# Side-chain changes in a nanobody against a Pseudomonas DNA-binding protein

The target was a Pseudomonas DNA-binding protein with a helix-turn-helix domain. Its site comprised a short strand and the neighboring helices and loops.

Target sequence: MRALQPKPTPSLPPVVQPSGDGAPHIRLTRKELEVMRWAMLGKSSWEIARILDCTESAVNYHFANIRVKFNVSSRWVALRQAAQMGLVKP

Starting nanobody: DVQLVESGGGLVQAGGSLRVSCAASGRTLDKYRVGWFRQAPGKEREFVAAISWSGGIKYYADSVKGRFTISRDSAKNTVYLQMNSLKPEDTAVYYCAAYRIYDDPETNEIIIEYYWGQGTQVTVSS

Predicted complex (target, then binder):
Amino acid sequence: MRALQPKPTPSLPPVVQPSGDGAPHIRLTRKELEVMRWAMLGKSSWEIARILDCTESAVNYHFANIRVKFNVSSRWVALRQAAQMGLVKP
Amino acid sequence: DVQLVESGGGLVQAGGSLRVSCAASGRTLDKYRVGWFRQAPGKEREFVAAISWSGGIKYYADSVKGRFTISRDSAKNTVYLQMNSLKPEDTAVYYCAAYRIYDDPETNEIIIEYYWGQGTQVTVSS
């Protein structure tokens, strides 16, 4: 329930008004989805790095890519949008 | 591709009711989650309600829970938002959006496909 109640932001997936040509898409790697799922469970980048056996810098790099793909400035906004879409559980 | 057209907006007195519709053309919505969002002047777009592709799971913002009901008519390829006990703060442009999430079998990436309608105005007078 609360997962589908994030506030909309100006950085929600771009509102493209297609003329019938095609839908906007966001493409996520499996690693990007993994870091998002752990962050939804309240894990910090340091904790996620330990869970995935990688560096904190690598986790932050994945979130940087996620922010670009969602066209947002913070991972929290990206996570809220992903929850709103049903991509991740709150 | 899917095109979404909202309709049914209008002017209504506080305490009144209105039903807005989101009709899809191109492809059926039978694999899409559909949600309603609204944007009041000078405010950001906010979530109102959503319904799963099967119609079995419905979600509502706290501000509309108990007053609004989302439903789906698969035969008409349409999603409805029944708005009861309307308040002036419900005044906004109402947008529908359709989403689905699937795997790309060639790249093993997750695809989020989405569409937005152009909106319908709802105005609730005192």
């Amino acid at each position: 329930m609360r997962a589908l109640q994030p506030k909309p932001t100006p950085s929600l997936p771009p509102v493209v008004q297609p003329s019938g040509d095609g839908a906007p898409h966001i493409r996520l790697t499996r690693k990007e989805l993994e870091v998002m799922r752990w962050a939804m469970l309240g894990k910090s980048s340091w904790e996620i790095a330990r869970i995935l056996d990688c560096t904190e810098s690598a986790v932050n790099y994945h979130f940087a890519n996620i922010r670009v793909k969602f066209n947002v400035s913070s991972r929290w906004v990206a996570l809220r949008q992903a929850a709103q879409m049903g991509l991740v559980k709150p | 591709d899917v095109q979404l057209v909202e309709s049914g907006g209008g002017l209504v007195q506080a305490g009144g009711s209105l039903r807005v519709s989101c009709a899809a053309s191109g492809r059926t919505l039978d694999k899409y989650r559909v949600g309603w969002f609204r944007q009041a002047p000078g405010k950001e777009r906010e979530f109102v309600a959503a319904i799963s592709w099967s119609g079995g799971i419905k979600y509502y913002a706290d501000s509309v829970k108990g007053r609004f009901t989302i439903s789906r008519d698969s035969a008409k390829n349409t999603v409805y938002l029944q708005m009861n006990s309307l308040k002036p703060e419900d005044t906004a442009v109402y947008y529908c959006a359709a989403y689905r999430i699937y795997d790309d079998p060639e790249t093993n990436e997750i695809i989020i496909e989405y569409y937005w309608g152009q909106g319908t105005q709802v105005t609730v007078s005192s």

All structures and outcomes here came from computational prediction rather than measurement. Residues are numbered sequentially along each chain, not by an antibody scheme. Each step changed the parent sequence, meaning the best nanobody up to that point.

## CDR3 along the target strand

Step 1 combined Y59L, I101Y, N108Y and E113F. Y59 had no stable contact, I101 lay against target M85 and L87, N108 hydrogen-bonded to target R30, and E113 touched target A23 and H25. The changes were predicted to render the binder far less potent at binding than the parent sequence. No reliable complex emerged, and no single change could be blamed.

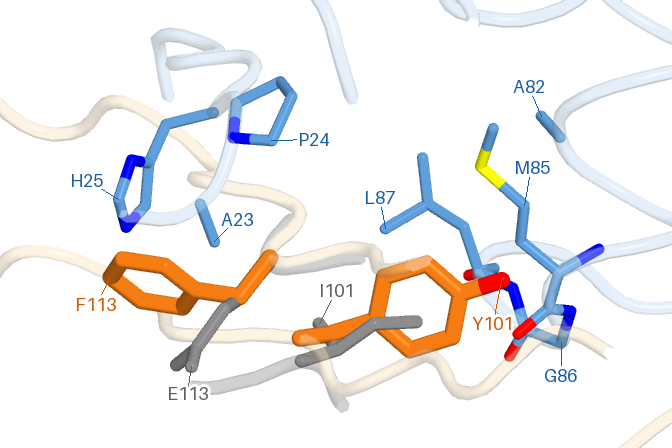
I101Y and E113F overlaid on the parent pose near target H25, M85 and L87, with old side chains gray, new ones orange and target residues blue. These views use one predicted model apiece and draw its polar contacts as dashes; the text goes by what most predictions agree on, which may be fewer bonds.

Step 2, I110V, shortened a residue that paired its backbone with target L28 and touched target R30 and L33. The variant was expected to bind about as tightly as the parent sequence, which was retained. Valine lost the R30 contact but kept the others, suggesting that the extra methyl group was dispensable.

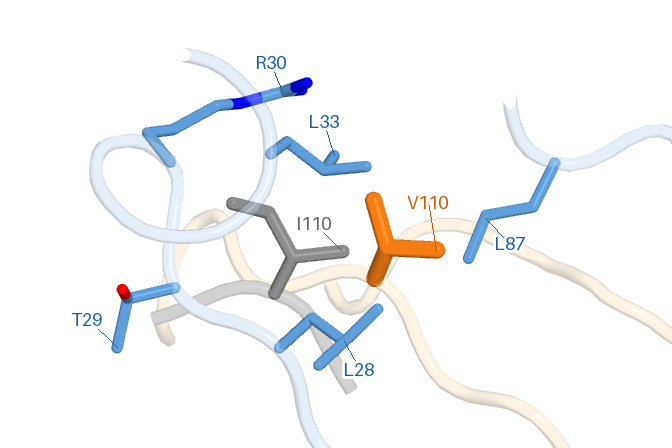
I110V beside target L28, R30 and L33.

Step 3 concerned Y102V and I112T. Y102 grazed target H25, while I112 paired its backbone with target I26 and nestled among target I26, M85 and L87. The pair greatly hurt predicted binding and left the pose uncertain. Polar threonine may have suited that hydrophobic patch poorly, although it was not tested alone.

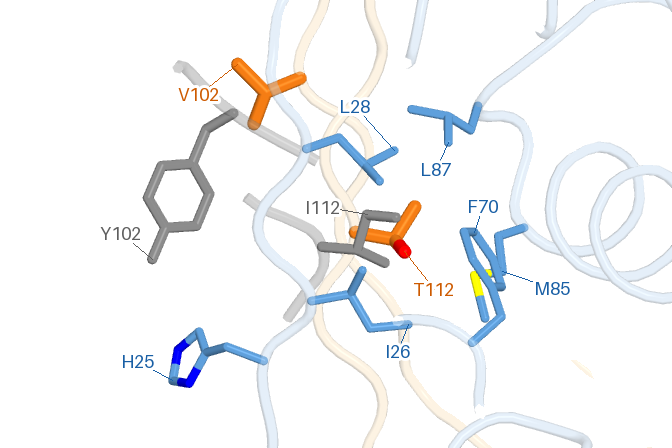
I112T and Y102V overlaid on the parent pose near target H25, I26 and M85.

Step 4 joined I112E, at the same patch, with Y114W, where tyrosine lay against target P13, P14 and P24. The combination was strongly unfavorable for modelled binding. No dependable pose was found; burying a carboxylate was one plausible cost, and the larger ring another.

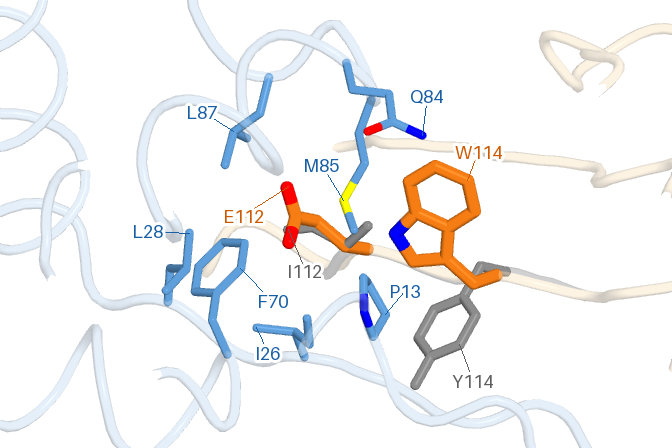
I112E and Y114W overlaid on the parent pose near target P13, I26 and L87.

## The CDR2 flank

Step 5, Y59R, replaced a tyrosine with no persistent target contact. It was predicted to make the binder more potent at binding and entered the parent sequence. Arginine made no persistent contact either, so the contacts did not explain the gain.

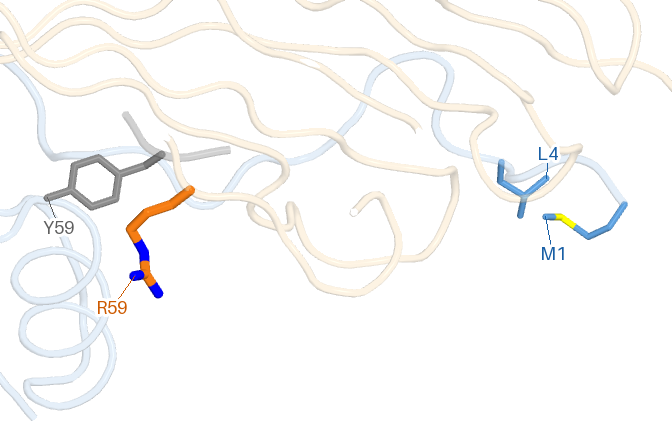
Y59R with target M1 and L4.

## CDR3 between the strand and target M85

Step 6 introduced Y99R, N108E, I110E and Y115W. Y99 rested on target M85, N108 bonded to target R30, I110 met target L28, R30 and L33, and Y115 touched target P24. The variant was expected to bind far more weakly than the parent sequence. It could not be placed reliably, perhaps because new charges faced nonpolar surfaces.

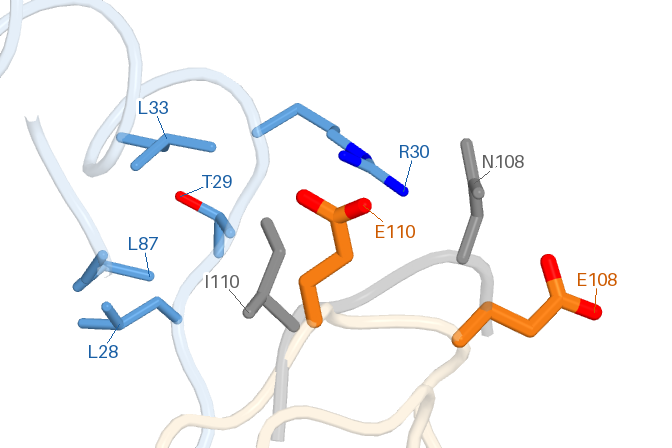
I110E and N108E overlaid on the parent pose near target L28, R30 and L33.

Step 7 turned to I111F, where isoleucine lay against target H25 and R27. This change alone severely hurt predicted binding. The pose became uncertain, possibly because a rigid ring fitted poorly beside those side chains.

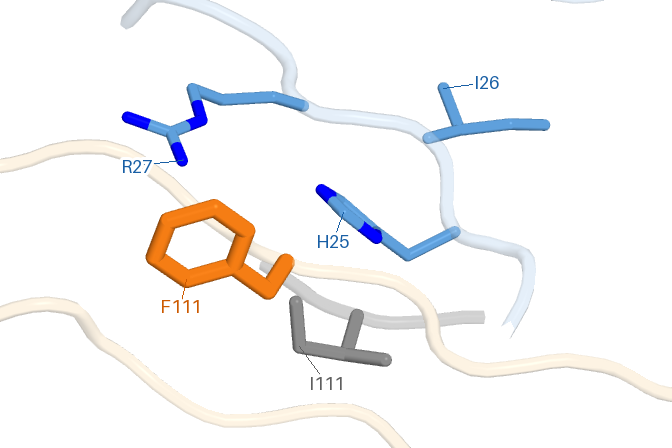
I111F beside target H25, I26 and R27.

Step 8 combined Y99I and I101V, both at contacts with target M85, with N108I and I110Q, both at contacts with target R30. The set was unfavorable for computed binding. No trustworthy complex resulted; reduced packing and loss of the asparagine's hydrogen bond may both have contributed.

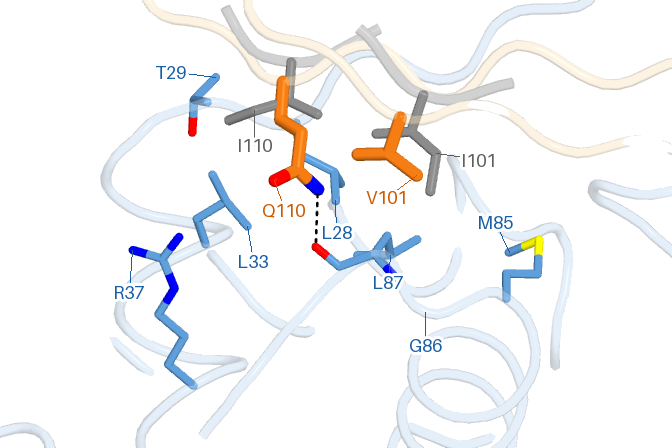
I110Q and I101V near target L28, L33, M85 and L87.

Step 9 made Y99D, N108Q, I111F and Y115K, at residues touching target M85, R30, the H25/R27 pair and P24, respectively. In the model, they left the binder far less potent at binding than the parent sequence. No pose was well supported, and I111F, already harmful alone, may have been sufficient cause.

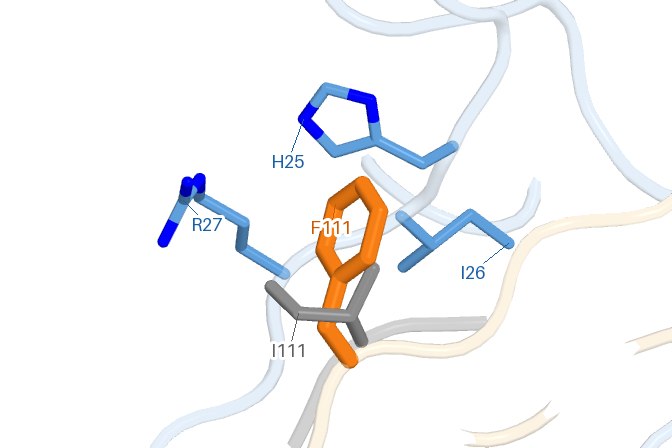
I111F overlaid on the parent pose near target H25 and R27.

Step 10 comprised N108Q, I110E, I112M and E113N. N108 bonded to target R30, I110 and I112 paired with the target strand, and E113 brushed target A23 through H25. Much weaker binding was expected than for the parent sequence. The complex was unresolved, possibly because replacing both β-branched isoleucines destabilized the strand pairing.

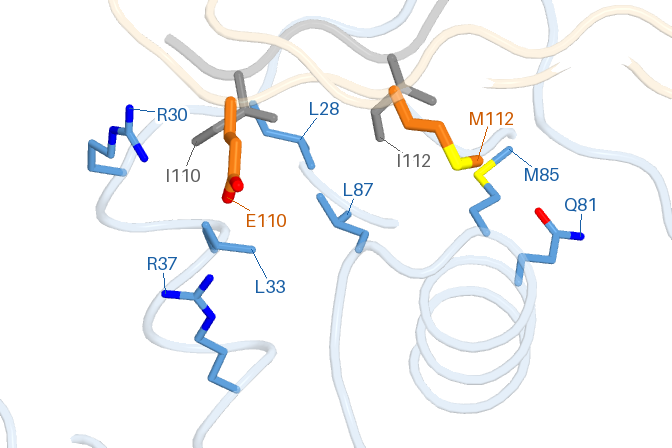
I112M and I110E overlaid on the parent pose near target L28, L33 and M85.

Step 11 concerned Y99S, which removed a ring resting on target M85. Predicted binding hardly changed, and the parent sequence was kept. Serine still touched M85 and hydrogen-bonded to its backbone. The pose shifted: binder R33 moved its hydrogen bond from the backbone of target M85 to that of Q84, and binder F37 reached Q84. These gains may have offset lost packing against target L28 and P13.

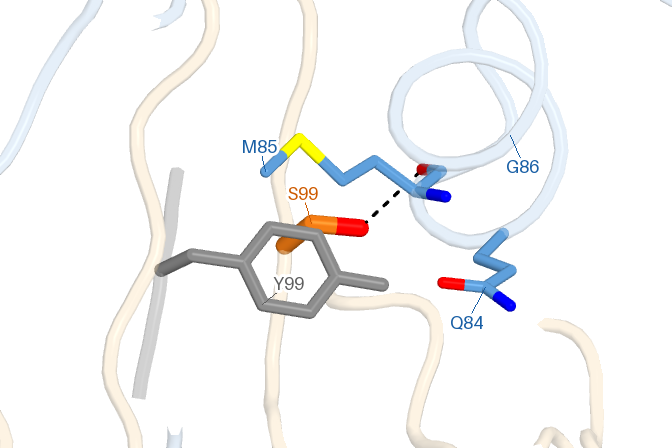
Y99S beside target Q84, M85 and G86.

Step 12 introduced I101T, N108P, I112V and Y114V. Both isoleucines touched target M85 and L87, N108 bonded to target R30, and Y114 met target P13, P14, H25 and I26. The set was unfavorable for predicted binding. No reliable pose remained; smaller side chains may have thinned the packing, or proline may have strained the loop.

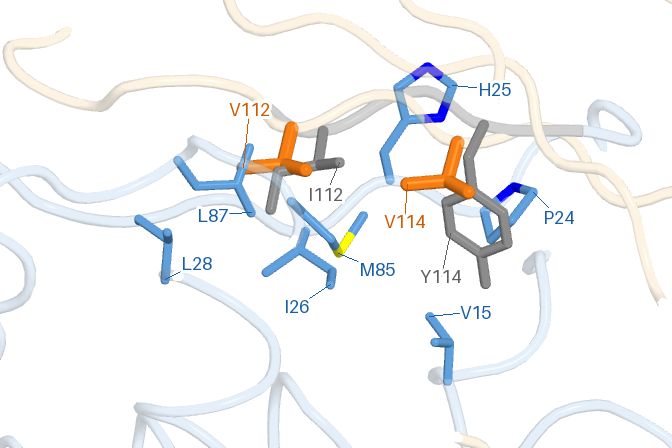
I112V and Y114V near target H25, I26, M85 and L87.

Step 13, Y99K, again replaced the tyrosine on target M85. It was predicted to render the binder less potent at binding than the parent sequence. Its placement was uncertain. Since serine had been tolerated, lysine's charge or length seemed a likelier cause than loss of the ring.

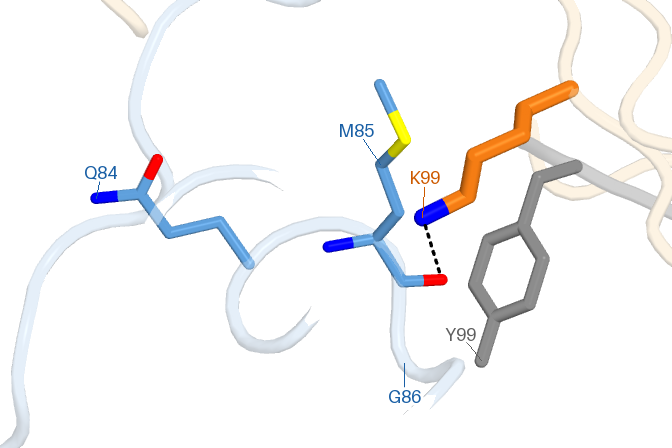
Y99K beside target Q84, M85 and G86.

Step 14, I111Y, changed the isoleucine against target H25 and R27. The variant was expected to bind far more weakly than the parent sequence. As with phenylalanine, no convincing complex formed, suggesting little room for aromatic bulk.

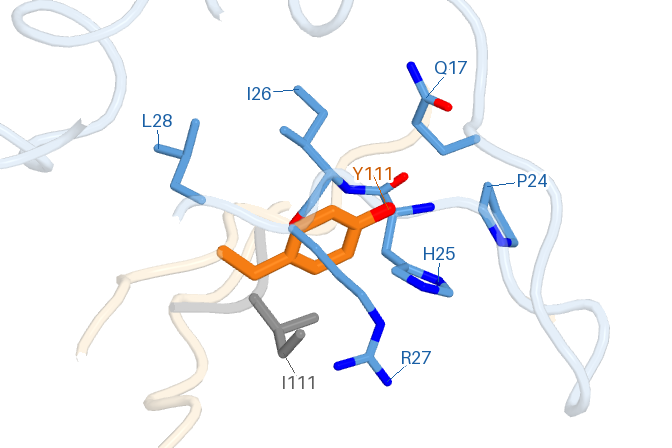
I111Y overlaid on the parent pose near target H25, I26 and R27.

## The target's M85–L87 patch and arginines

Step 15 turned to S52I and I101F. S52, in CDR2, had no lasting contact, while I101 touched target M85 and L87. The pair greatly helped predicted binding, and both changes were carried forward. I52 remained without a stable contact, whereas F101 covered target M85, G86 and L87. The pose shifted, bringing framework F37 onto target M85 and framework E44 onto target V72 and S73, while binder I110 and I112 lost some packing. The broad ring may have suited this hydrophobic patch, but neither change was isolated.

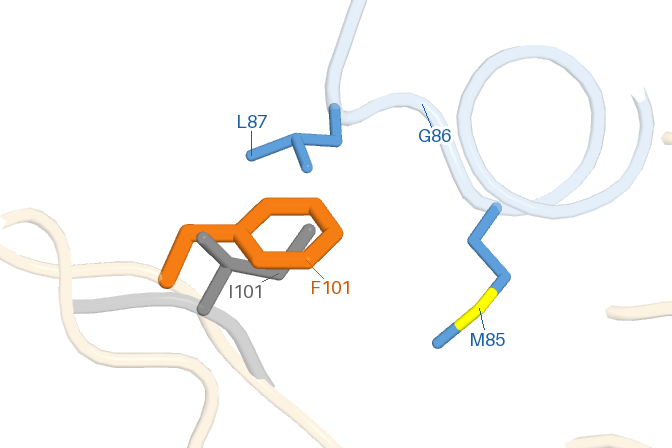
I101F beside target M85, G86 and L87.

Step 16 combined Y99W, N108D, I110T and Y114S. Y99 and N108 hydrogen-bonded to target M85 and R30, respectively. I110 paired with target L28 and touched R30 and L33, and Y114 lay along target P24 through I26. The set was favorable for modelled binding and became the new parent sequence. In a shifted pose, W99 kept the M85 contacts, D108 formed a salt bridge with R30, T110 kept only its backbone pairing, and S114 made scant contact. Binder R59 also reached target Q84. The new charge pair may have outweighed the lost packing, although credit could not be divided.

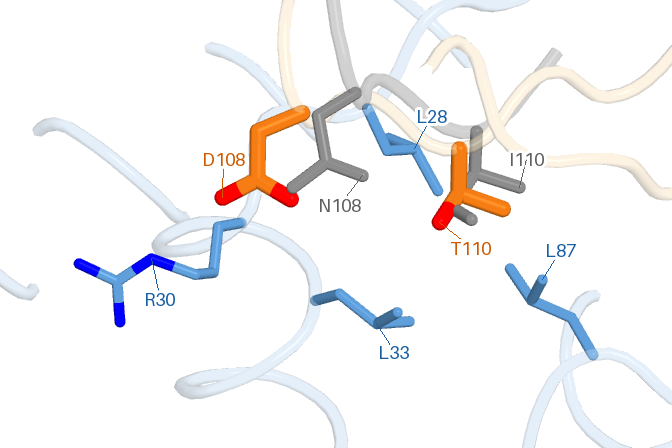
I110T and N108D near target L28, R30 and L33.

Step 17 made R33Y, F101I, E109V and I112R. R33 bonded to the backbone of target M85, F101 covered target M85 through L87, E109 formed a salt bridge with target R27, and I112 met target I26 and F70. The changes were predicted to leave the binder far less potent at binding than the parent sequence. The nanobody moved, setting Y33 and I101 against target H25 and leaving V109 and R112 without stable partners. Binder D104 also lost its salt bridge to R27, suggesting that several anchors had failed together.

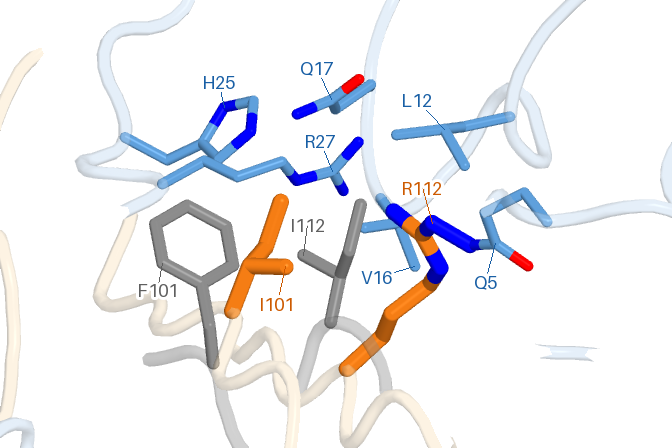
I112R and F101I, with the old binder overlaid on the new pose, near target Q17, H25 and R27.

Step 18 introduced F101R, D104R, E109R and S114G. F101 lay on the target's M85 patch, D104 and E109 both paired with target R27, and S114 skimmed target A23 through H25. The variant was expected to bind far more weakly than the parent sequence. R101 bonded to the backbone of target L87 but sat near target R37, R104 approached R27, and R109 touched target T29. Charge repulsion and lost salt bridges probably outweighed a new backbone bond between G114 and target P24.

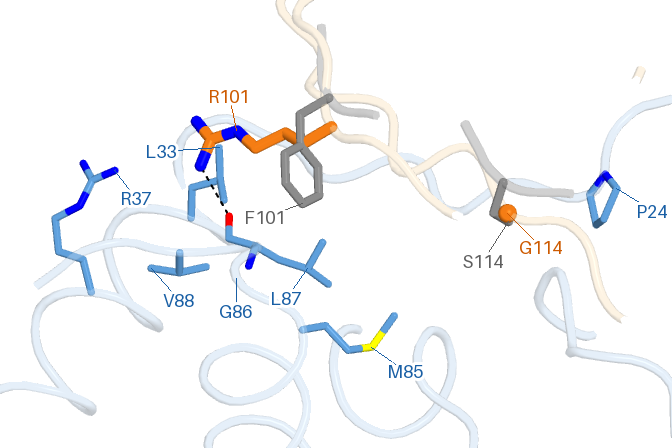
F101R and S114G near target P24, R37, M85 and L87.

## The whole interface

The best design came from step 16 and carried S52I, Y59R, Y99W, I101F, N108D, I110T and Y114S. It was predicted to bind far better than the starting nanobody, with a confidently modelled interface.

Final nanobody: DVQLVESGGGLVQAGGSLRVSCAASGRTLDKYRVGWFRQAPGKEREFVAAIIWSGGIKRYADSVKGRFTISRDSAKNTVYLQMNSLKPEDTAVYYCAAWRFYDDPETDETIIESYWGQGTQVTVSS

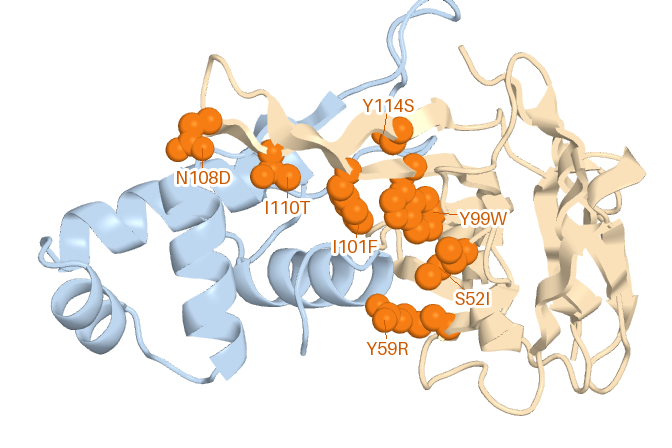
The final complex, with the target pale blue, the binder pale orange and side chains that differ from the start as orange spheres.

The predictions favored a CDR3 that paired its backbone with target L28 and I26 through binder positions 110 and 112. Position 110 accepted β-branched isoleucine, valine or threonine. Isoleucine was preferred at 111 and apparently at 112, where every replacement fared worse, though always alongside other changes. Acidic residues at binder 104, 108 and 109 complemented target R27 and R30.

Around target M85, the favored design placed phenylalanine at binder 101 and an uncharged residue at 99, supported by binder R33 and F37. Arginine was favored at binder 59, and ultimately contacted target A83 and Q84. The predictions argued against aromatic rings at 111 and lysine at 99 and, from combined changes only, against charges at 110 or 112 and positive side chains facing the target's arginines.